Substitutions in a nanobody directed at a secondary thiamine-phosphate synthase enzyme

The target was a secondary thiamine-phosphate synthase enzyme from Acetobacteraceae.

Target sequence: MKQHTHRLTLRTQGKGLVPITRPVLDWVSGTGIFTGLLTLWCPHTSCSLTVQENADSTVRADIAAFFETLVPEEHGRYQHSTEGPDDMPAHLRTMLTQSGLTIPVMDSGPVLGIWQGLYLFEHRRTPHRREIVLHLFGT

Starting nanobody, numbered sequentially rather than by an antibody scheme: QVQLQESGGGLVQAGGSLRLSCAASGSDFRFARMGWYRQAPGKQREFVAISNPQLTEYAGSVKGRFTISRDNAKNTVYLQMNSLEPEDTAVYYCNVNEDDDEYWGQGTQVTVSA

In silico complex, binder last:
């Protein structure tokens, strides 16, 4: 069994789903692991990870609109309000989504369905520097 | 600049075979979703076959007769079409999709005579 780790760094430009499929697949292919287990970890409390359809951008737009309704940036709604109007909504959105993804690796690649892409879901309004930790072990 | 160049279309009798090719240039597409769609006159474009690095999927009407394959070294996707029927007559389009980037070829005509 071999193990590999990597930190993927990106700069987000505000709220939204940022595609990360290409850099993840590229890194995995360079490890030489044929069969194994890949873990992605988002070590932040104001962004998260998701697997979503990668064919129609209106799916991602509808997801964004849904969360604006579900967790509004509304004055007086939250006790935690000292770090700006999007801070507590970002924590709630992170709680409602995933901080980690676990994906089997087979035939030297993560087993993604034809329509599946990997995304970082940014919950803050302004640009942020984000890290995603990748851990792969296998044969 | 990404370009998709389709080839291999033509006229064939029913029961015959054709092999379509789509050569991509301007980027490395070894991780992309690549595939084939077709459009007959007066009809909407329809799915034929598609692949990503792990999986393939076929429309029910072509399953067992058509085979999609890839050559990542040549940045090329193929469609082997066997047991062709007149209903397979259409313009066949290569499609490449990677995240938010989607590309279409110009199309290649396939005509199957009775």
């Amino acid at each position: 069994m071999k193990q590999h780790t990597h930190r993927l760094t990106l700069r987000t430009q505000g709220k939204g789903l940022v595609p990360i499929t290409r850099p993840v697949l590229d890194w995995v292919s360079g490890t030489g692991i044929f069969t194994g287990l890949l873990t992605l970890w988002c070590p932040h409390t104001s962004c998260s990870l998701t697997v979503q359809e990668n064919a129609d951008s209106t799916v991602r737009a509808d997801i964004a609109a849904f969360f604006e309704t579900l967790v509004p940036e509304e004055h007086g709604r939250y006790q935690h309000s000292t770090e700006g109007p999007d801070d507590m909504p970002a924590h709630l959105r992170t709680m409602l989504t995933q901080s980690g993804l676990t994906i089997p690796v087979m035939d030297s690649g993560p087993v993604l369905g034809i329509w599946q892409g990997l995304y970082l879901f940014e919950h803050r309004r302004t640009p942020h520097r984000r890290e995603i930790v990748l851990h792969l072990f296998g044969t | 600049q990404v370009q998709l160049q389709e080839s291999g279309g033509g006229l064939v009798q029913a029961g015959g075979s054709l092999r379509l090719s789509c050569a991509a240039s301007g980027s490395d597409f070894r991780f992309a979703r690549m595939g084939w769609y077709r459009q007959a006159p007066g009809k909407q474009r329809e799915f034929v076959a598609i692949s990503n690095p792990q999986l393939t999927e076929y429309a029910g009407s072509v399953k067992g007769r058509f085979t999609i394959s890839r050559d990542n070294a040549k940045n090329t996707v193929y469609l082997q079409m066997n047991s062709l029927e007149p209903e397979d007559t259409a313009v066949y389009y290569c499609n490449v999709n990677e995240d938010d980037d989607e590309y279409w070829g110009q199309g290649t005509q396939v005509t199957v005579s009775a």

All structures and outcomes described here were computational predictions, not measurements.

1. The first variant changed binder Asn52 to Lys and Thr56 to Ile, both in CDR2, and its predicted hold on the target was far looser. Asn52 had hydrogen-bonded to the backbone of target Leu112 and Gly113 and rested against Ile114, which binder Thr56 only grazed. The variant could not be placed reliably, so the loss could not be traced to either substitution.

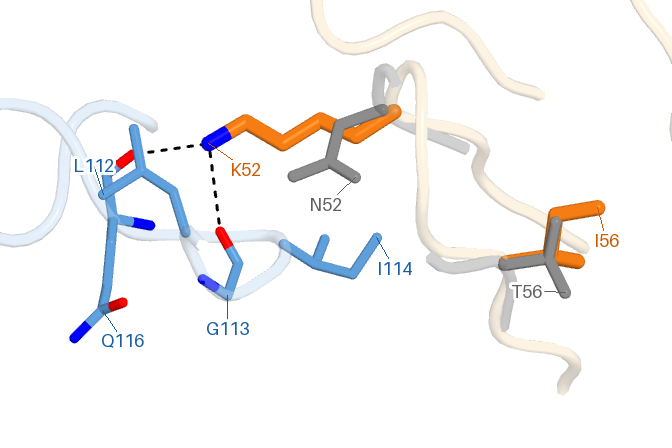
Asn52 to Lys and Thr56 to Ile near target Leu112, Gly113 and Ile114, with old side chains gray, new ones orange and target residues blue. These views use one predicted model apiece and draw its polar contacts as dashes; the text goes by what most predictions agree on, which may be fewer bonds.

2. When binder Arg33 in CDR1 was changed to Gln, predicted binding fell sharply. Glutamine kept hydrogen bonds to the target's Asn54 side chain and Ile114 backbone, but lost arginine's bond to the Asn54 backbone and its packing against Ile114 and Trp115. The site probably needed arginine's combination of length and hydrogen-bond donors.

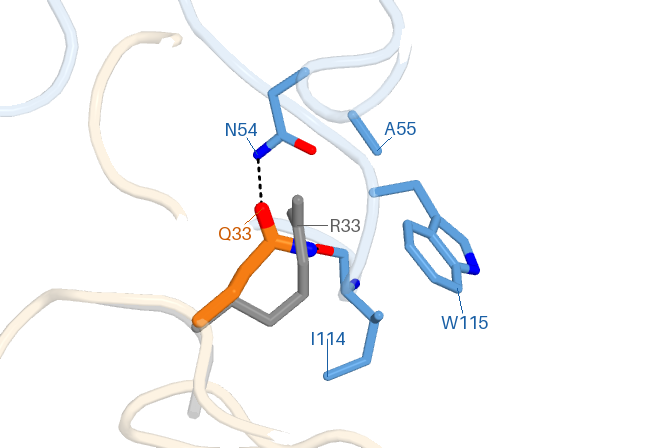
Arg33 to Gln beside target Asn54, Ala55, Ile114 and Trp115.

3. Here binder Gln54 to Val in CDR2 and Asp100 to Trp in CDR3 were examined, and modelled binding was diminished. Valine touched target Gly109 but lacked glutamine's hydrogen bond to the Met106 backbone. Tryptophan lay against target Leu17, Arg60 and Tyr119, at the cost of the salt bridge to Arg60. The added packing apparently did not repay the lost polar contacts.

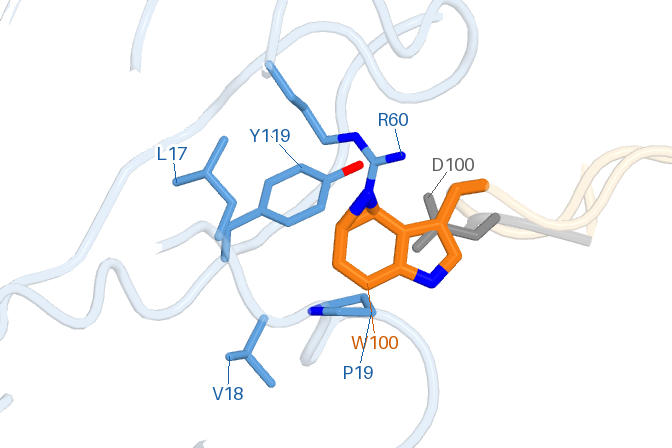
Asp100 to Trp among target Leu17, Pro19, Arg60 and Tyr119.

4. With binder Asp100 changed to Asn, predicted binding was preserved. Asparagine replaced the salt bridge to target Arg60 with a hydrogen bond and also met Pro19, suggesting that a neutral group of similar shape could serve here. The starting design remained the running best.

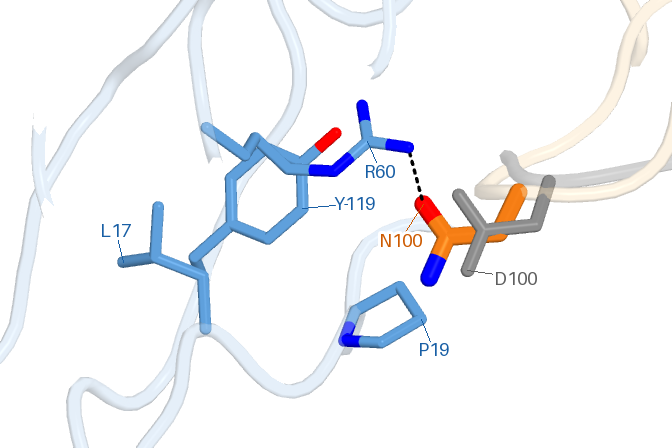
Asp100 to Asn near target Pro19, Arg60 and Tyr119.

5. The change of binder Leu55 to Pro in CDR2 loosened the predicted hold. Proline still contacted target Ile114, but the surrounding bonds rearranged. Although new ones formed, binder Asn52 lost its bond to target Leu112, and binder Arg33 lost its bond to the target's Asn54 backbone and its packing against Ile114. Proline's constrained backbone may have reshaped the loop.

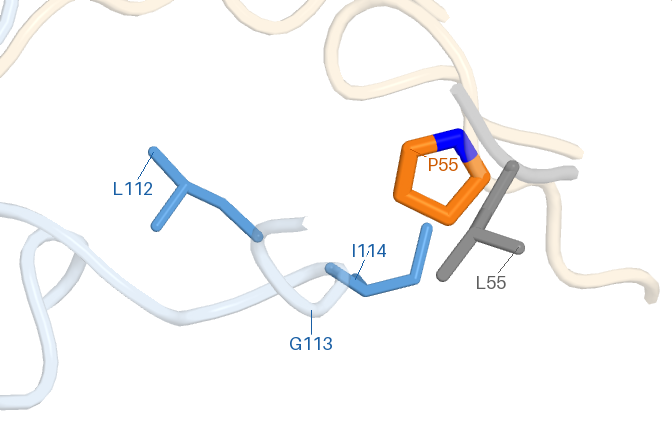
Leu55 to Pro beside target Leu112, Gly113 and Ile114.

6. When Glu98 to Asp and Asp99 to Asn were made in the binder's CDR3, predicted binding went up. The shorter Asp98 kept the salt bridge to target Arg22 and also packed against it. Asn99 hydrogen-bonded to the backbone of target Pro19, Thr21 and Arg22, where aspartate had bonded to the Thr21 side chain. An amide can donate as well as accept hydrogen bonds, which may have suited this stretch, although neither substitution was tested alone. Some contacts lapsed, including the salt bridge from binder Asp28 to target Arg22, but the variant became the running best.

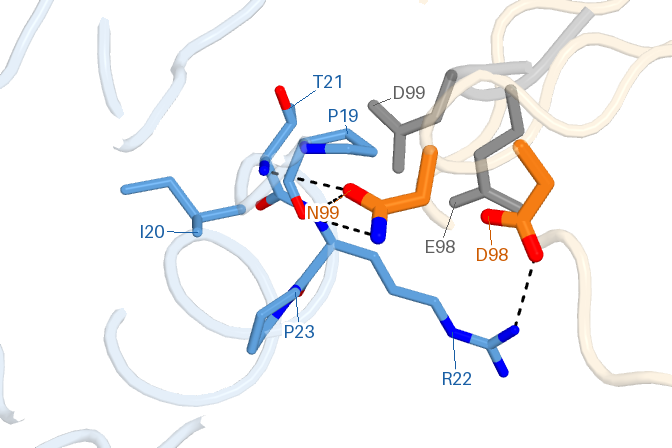
Glu98 to Asp and Asp99 to Asn along target Pro19 through Pro23.

7. Binder Asn52 to Met was examined next, and it greatly diminished computed binding. Methionine retained the contact with target Ile114 but lost the hydrogen bond to the Leu112 backbone. This position therefore seemed to need a compact polar group.

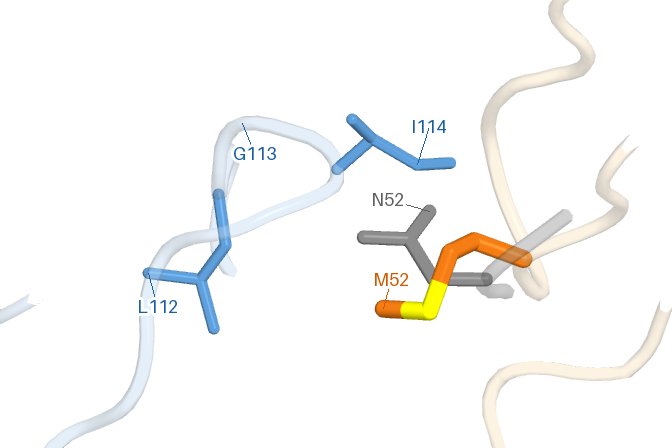
Asn52 to Met beside target Leu112, Gly113 and Ile114.

8. Under binder Phe31 to Glu in CDR1 and Asn97 to Ser in CDR3, predicted binding was severely impaired. Phe31 had lain against Leu25, Asp26 and Ser29 of a target helix, and Asn97 had bonded to the target's Asn54 backbone. No dependable complex emerged. Replacing an aromatic ring with an acid near target Asp26 was a plausible cause, though serine may have contributed.

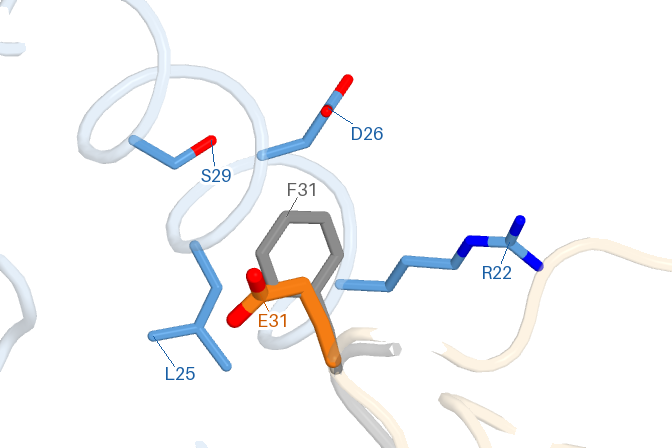
Phe31 to Glu, laid onto the earlier design's pose, near target Arg22, Leu25, Asp26 and Ser29.

9. Changing binder Ile50 to Phe in CDR2 and Asn99 to Glu made the expected hold far looser. Ile50 had contacted target Ile114 and Trp115, while Asn99 had bonded to the target backbone around Thr21. The variant's placement was uncertain, so crowding by the ring and loss of the amide donor remained conjectures.

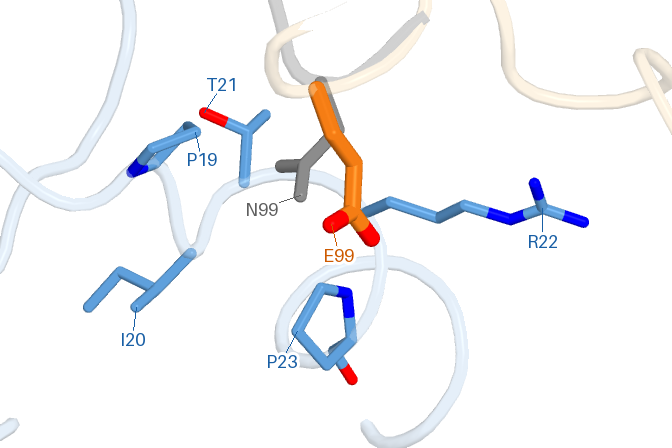
Asn99 to Glu, laid onto the earlier design's pose, along target Pro19 through Pro23.

10. When binder Ile50 was changed to Val, predicted binding rose. Valine packed against target Ile114 and Trp115 just as isoleucine had, so the contacts did not explain the gain, although the smaller side chain may have fitted more easily. Val50 joined Asp98 and Asn99 in the running best.

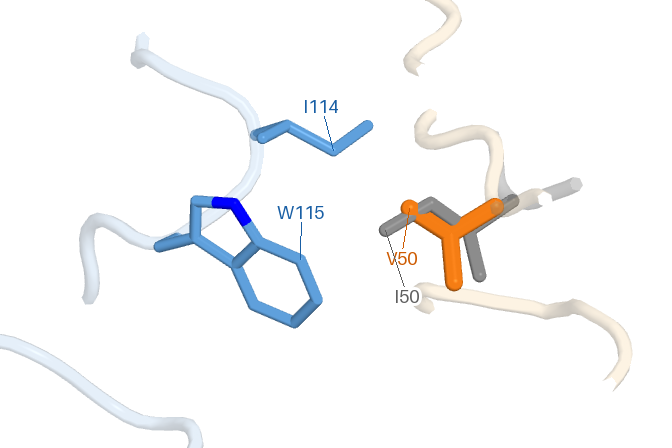
Ile50 to Val against target Ile114 and Trp115.

11. Here binder Arg33 to Tyr and Asp100 to Gln were examined, and modelled binding was greatly diminished. In the running best, Arg33 contacted target Asn54, Ala55, Ile114 and Trp115, while Asp100 paired with target Arg60 and hydrogen-bonded to Tyr119. No trustworthy arrangement was found for the variant. The earlier result with Gln33 made loss of the arginine a likely contributor.

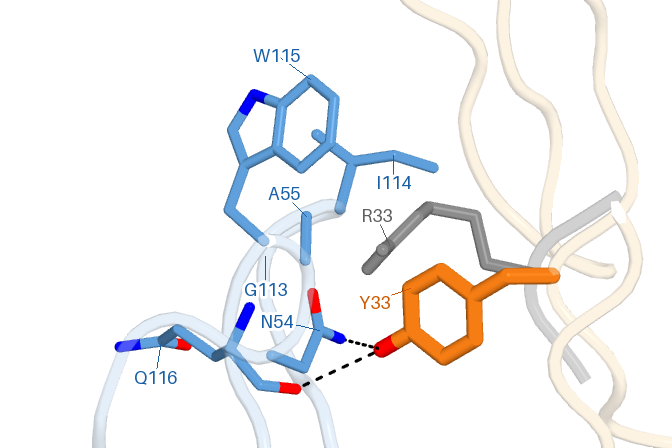
Arg33 to Tyr near target Asn54, Ala55, Ile114 and Trp115.

12. Predicted binding under binder Leu55 to Ile and Asp100 to Pro was severely impaired. Isoleucine kept the contact with target Gly113, whereas proline retained only target Pro19, giving up Arg60 and Tyr119. Neighbouring binder Asn99 gained a bond to target Tyr119 but lost those to Pro19 and Thr21. This pointed to a disturbed CDR3, without isolating proline as the cause.

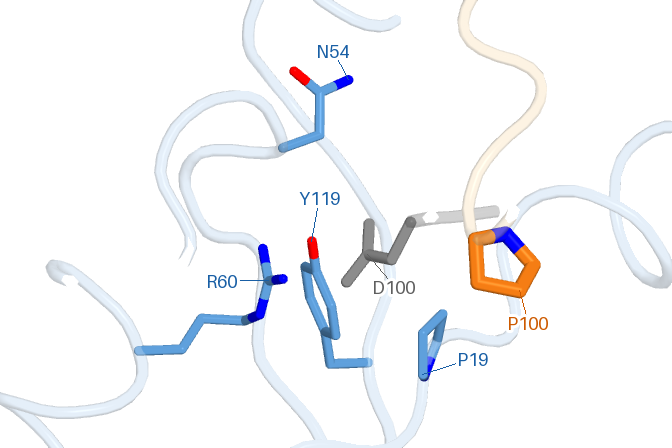
Asp100 to Pro among target Pro19, Asn54, Arg60 and Tyr119.

13. The change of binder Asn97 to Arg, together with Asn99 to Asp, loosened the predicted hold. Arginine added contacts with target Ala55 but brought its positive charge close to target Arg60. Asp99 lacked the bond to the target's Pro19 backbone, and binder Asp100 parted from target Tyr119. Either charge repulsion or the lost contacts could have been responsible.

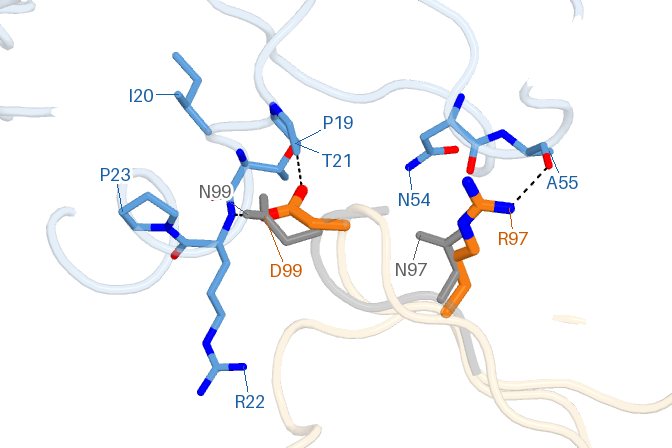
Asn97 to Arg and Asn99 to Asp near target Pro19, Thr21, Arg22, Asn54 and Ala55.

14. When binder Ser51 in CDR2 was changed to Trp, computed binding dropped steeply. Neither side chain did more than brush target Ile114, yet binder Asn52 lost its bond to the target's Leu112 backbone. The bulky ring probably acted indirectly, by displacing the loop.

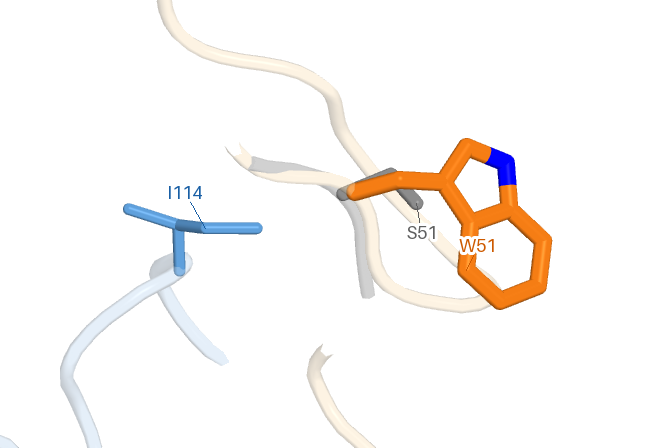
Ser51 to Trp near target Ile114.

15. Binder Asp28 to His and Arg30 to Gly, both in CDR1, were examined together, and predicted binding was diminished. Position 28 kept its hydrogen bond to target Arg22, which ran through the backbone. Glycine made no lasting contact where arginine had formed a salt bridge with target Asp26, the likelier source of the decline.

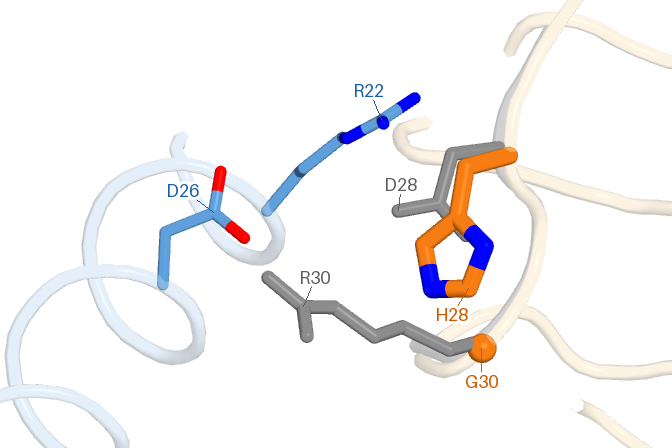
Asp28 to His and Arg30 to Gly beside target Arg22 and Asp26.

16. Under binder Asp100 to Thr, modelled binding was impaired. Threonine only skimmed target Pro19 and Arg22, and the bonds to Arg60 and Tyr119 disappeared, as did some made by CDR2. Since asparagine had been tolerated in the starting design, reaching target Arg60 with a polar group seemed more important than charge itself.

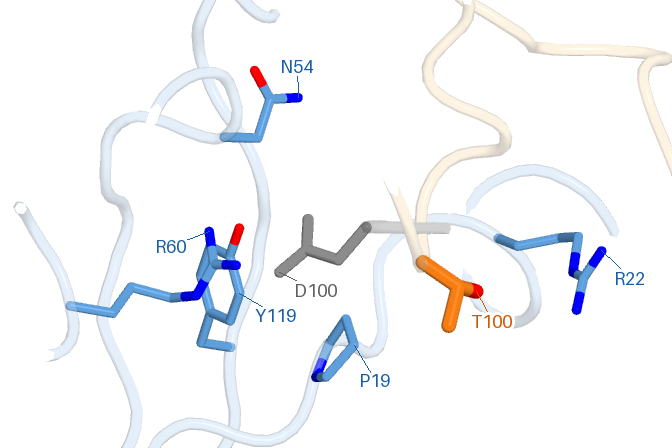
Asp100 to Thr among target Pro19, Arg22, Arg60 and Tyr119.

17. Changing binder Arg33 to Glu left the predicted hold far looser. The variant had no well-defined position on the target. Glutamate is shorter than arginine and its carboxylate cannot donate hydrogen bonds, so it presumably could not reproduce the links to the backbone of target Asn54 and Ile114.

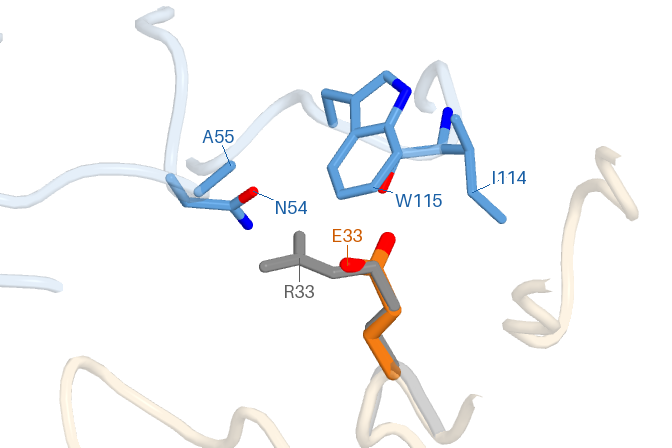
Arg33 to Glu, laid onto the earlier design's pose, near target Asn54, Ala55, Ile114 and Trp115.

18. When Phe31 to Tyr and Gln54 to Tyr were made in the binder, predicted binding went down sharply. Tyr31 stayed on the target helix and bonded to Ser29, but adjacent binder Arg30 lost its salt bridge to target Asp26. Tyr54 leaned on target Gly109 without glutamine's bonds to the Met106 and Gly109 backbone, and binder Asn52 lost its bond to target Leu112. Either substitution could have done the damage.

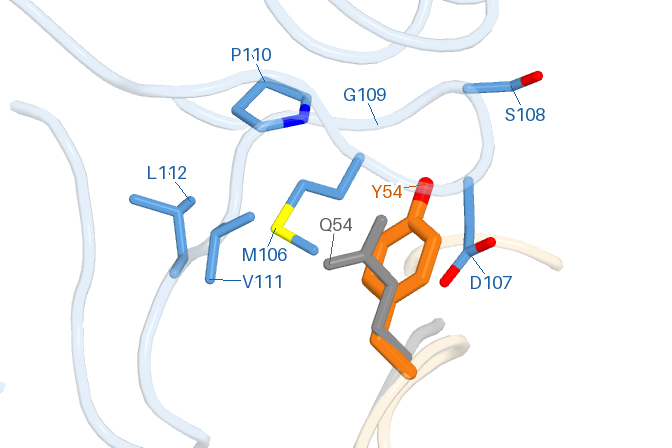
Gln54 to Tyr along target Met106 through Leu112.

The overall best design was variant 10, which carried Ile50 to Val, Glu98 to Asp and Asp99 to Asn. Its interface was modelled with confidence, and its predicted binding was far better than that of the starting nanobody.

Final sequence: QVQLQESGGGLVQAGGSLRLSCAASGSDFRFARMGWYRQAPGKQREFVAVSNPQLTEYAGSVKGRFTISRDNAKNTVYLQMNSLEPEDTAVYYCNVNDNDDEYWGQGTQVTVSA

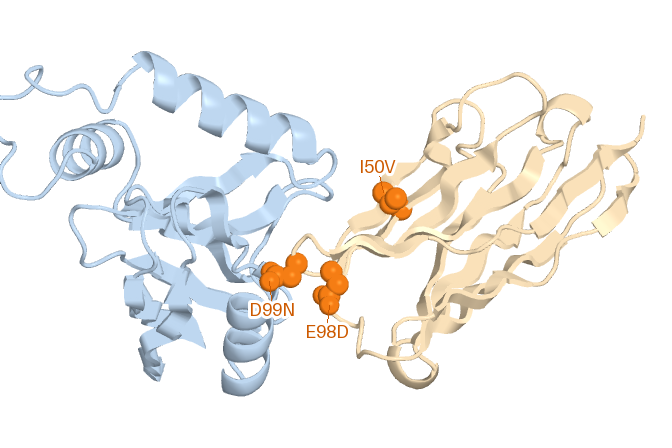
The whole final complex, with the target pale blue, the binder pale orange and the side chains that differ from the start as orange spheres.

The predictions favoured a binder that met the target's backbone with hydrogen-bonding side chains. Arg33, spanning target Asn54, Ile114 and Trp115, and Asn52, bonded to target Leu112, had the clearest support, since single substitutions at either were very costly. Against target Ile114 and Trp115, the small hydrophobic Val50 was preferred to isoleucine. In CDR3, the favoured arrangement was Asp98 with Asn99 around target Pro19 to Arg22, and Asp or possibly Asn at position 100 facing target Arg60. Paired substitutions gave weaker support for keeping binder Phe31 on the target helix, Arg30 opposite target Asp26, and the binder's amides Gln54 and Asn97.

The predictions disfavoured bulk at binder position 51, proline at 55 and threonine at 100. Less certainly, they also argued against proline at 100, a positive charge near target Arg60, and trading hydrogen bonds for larger aromatic side chains.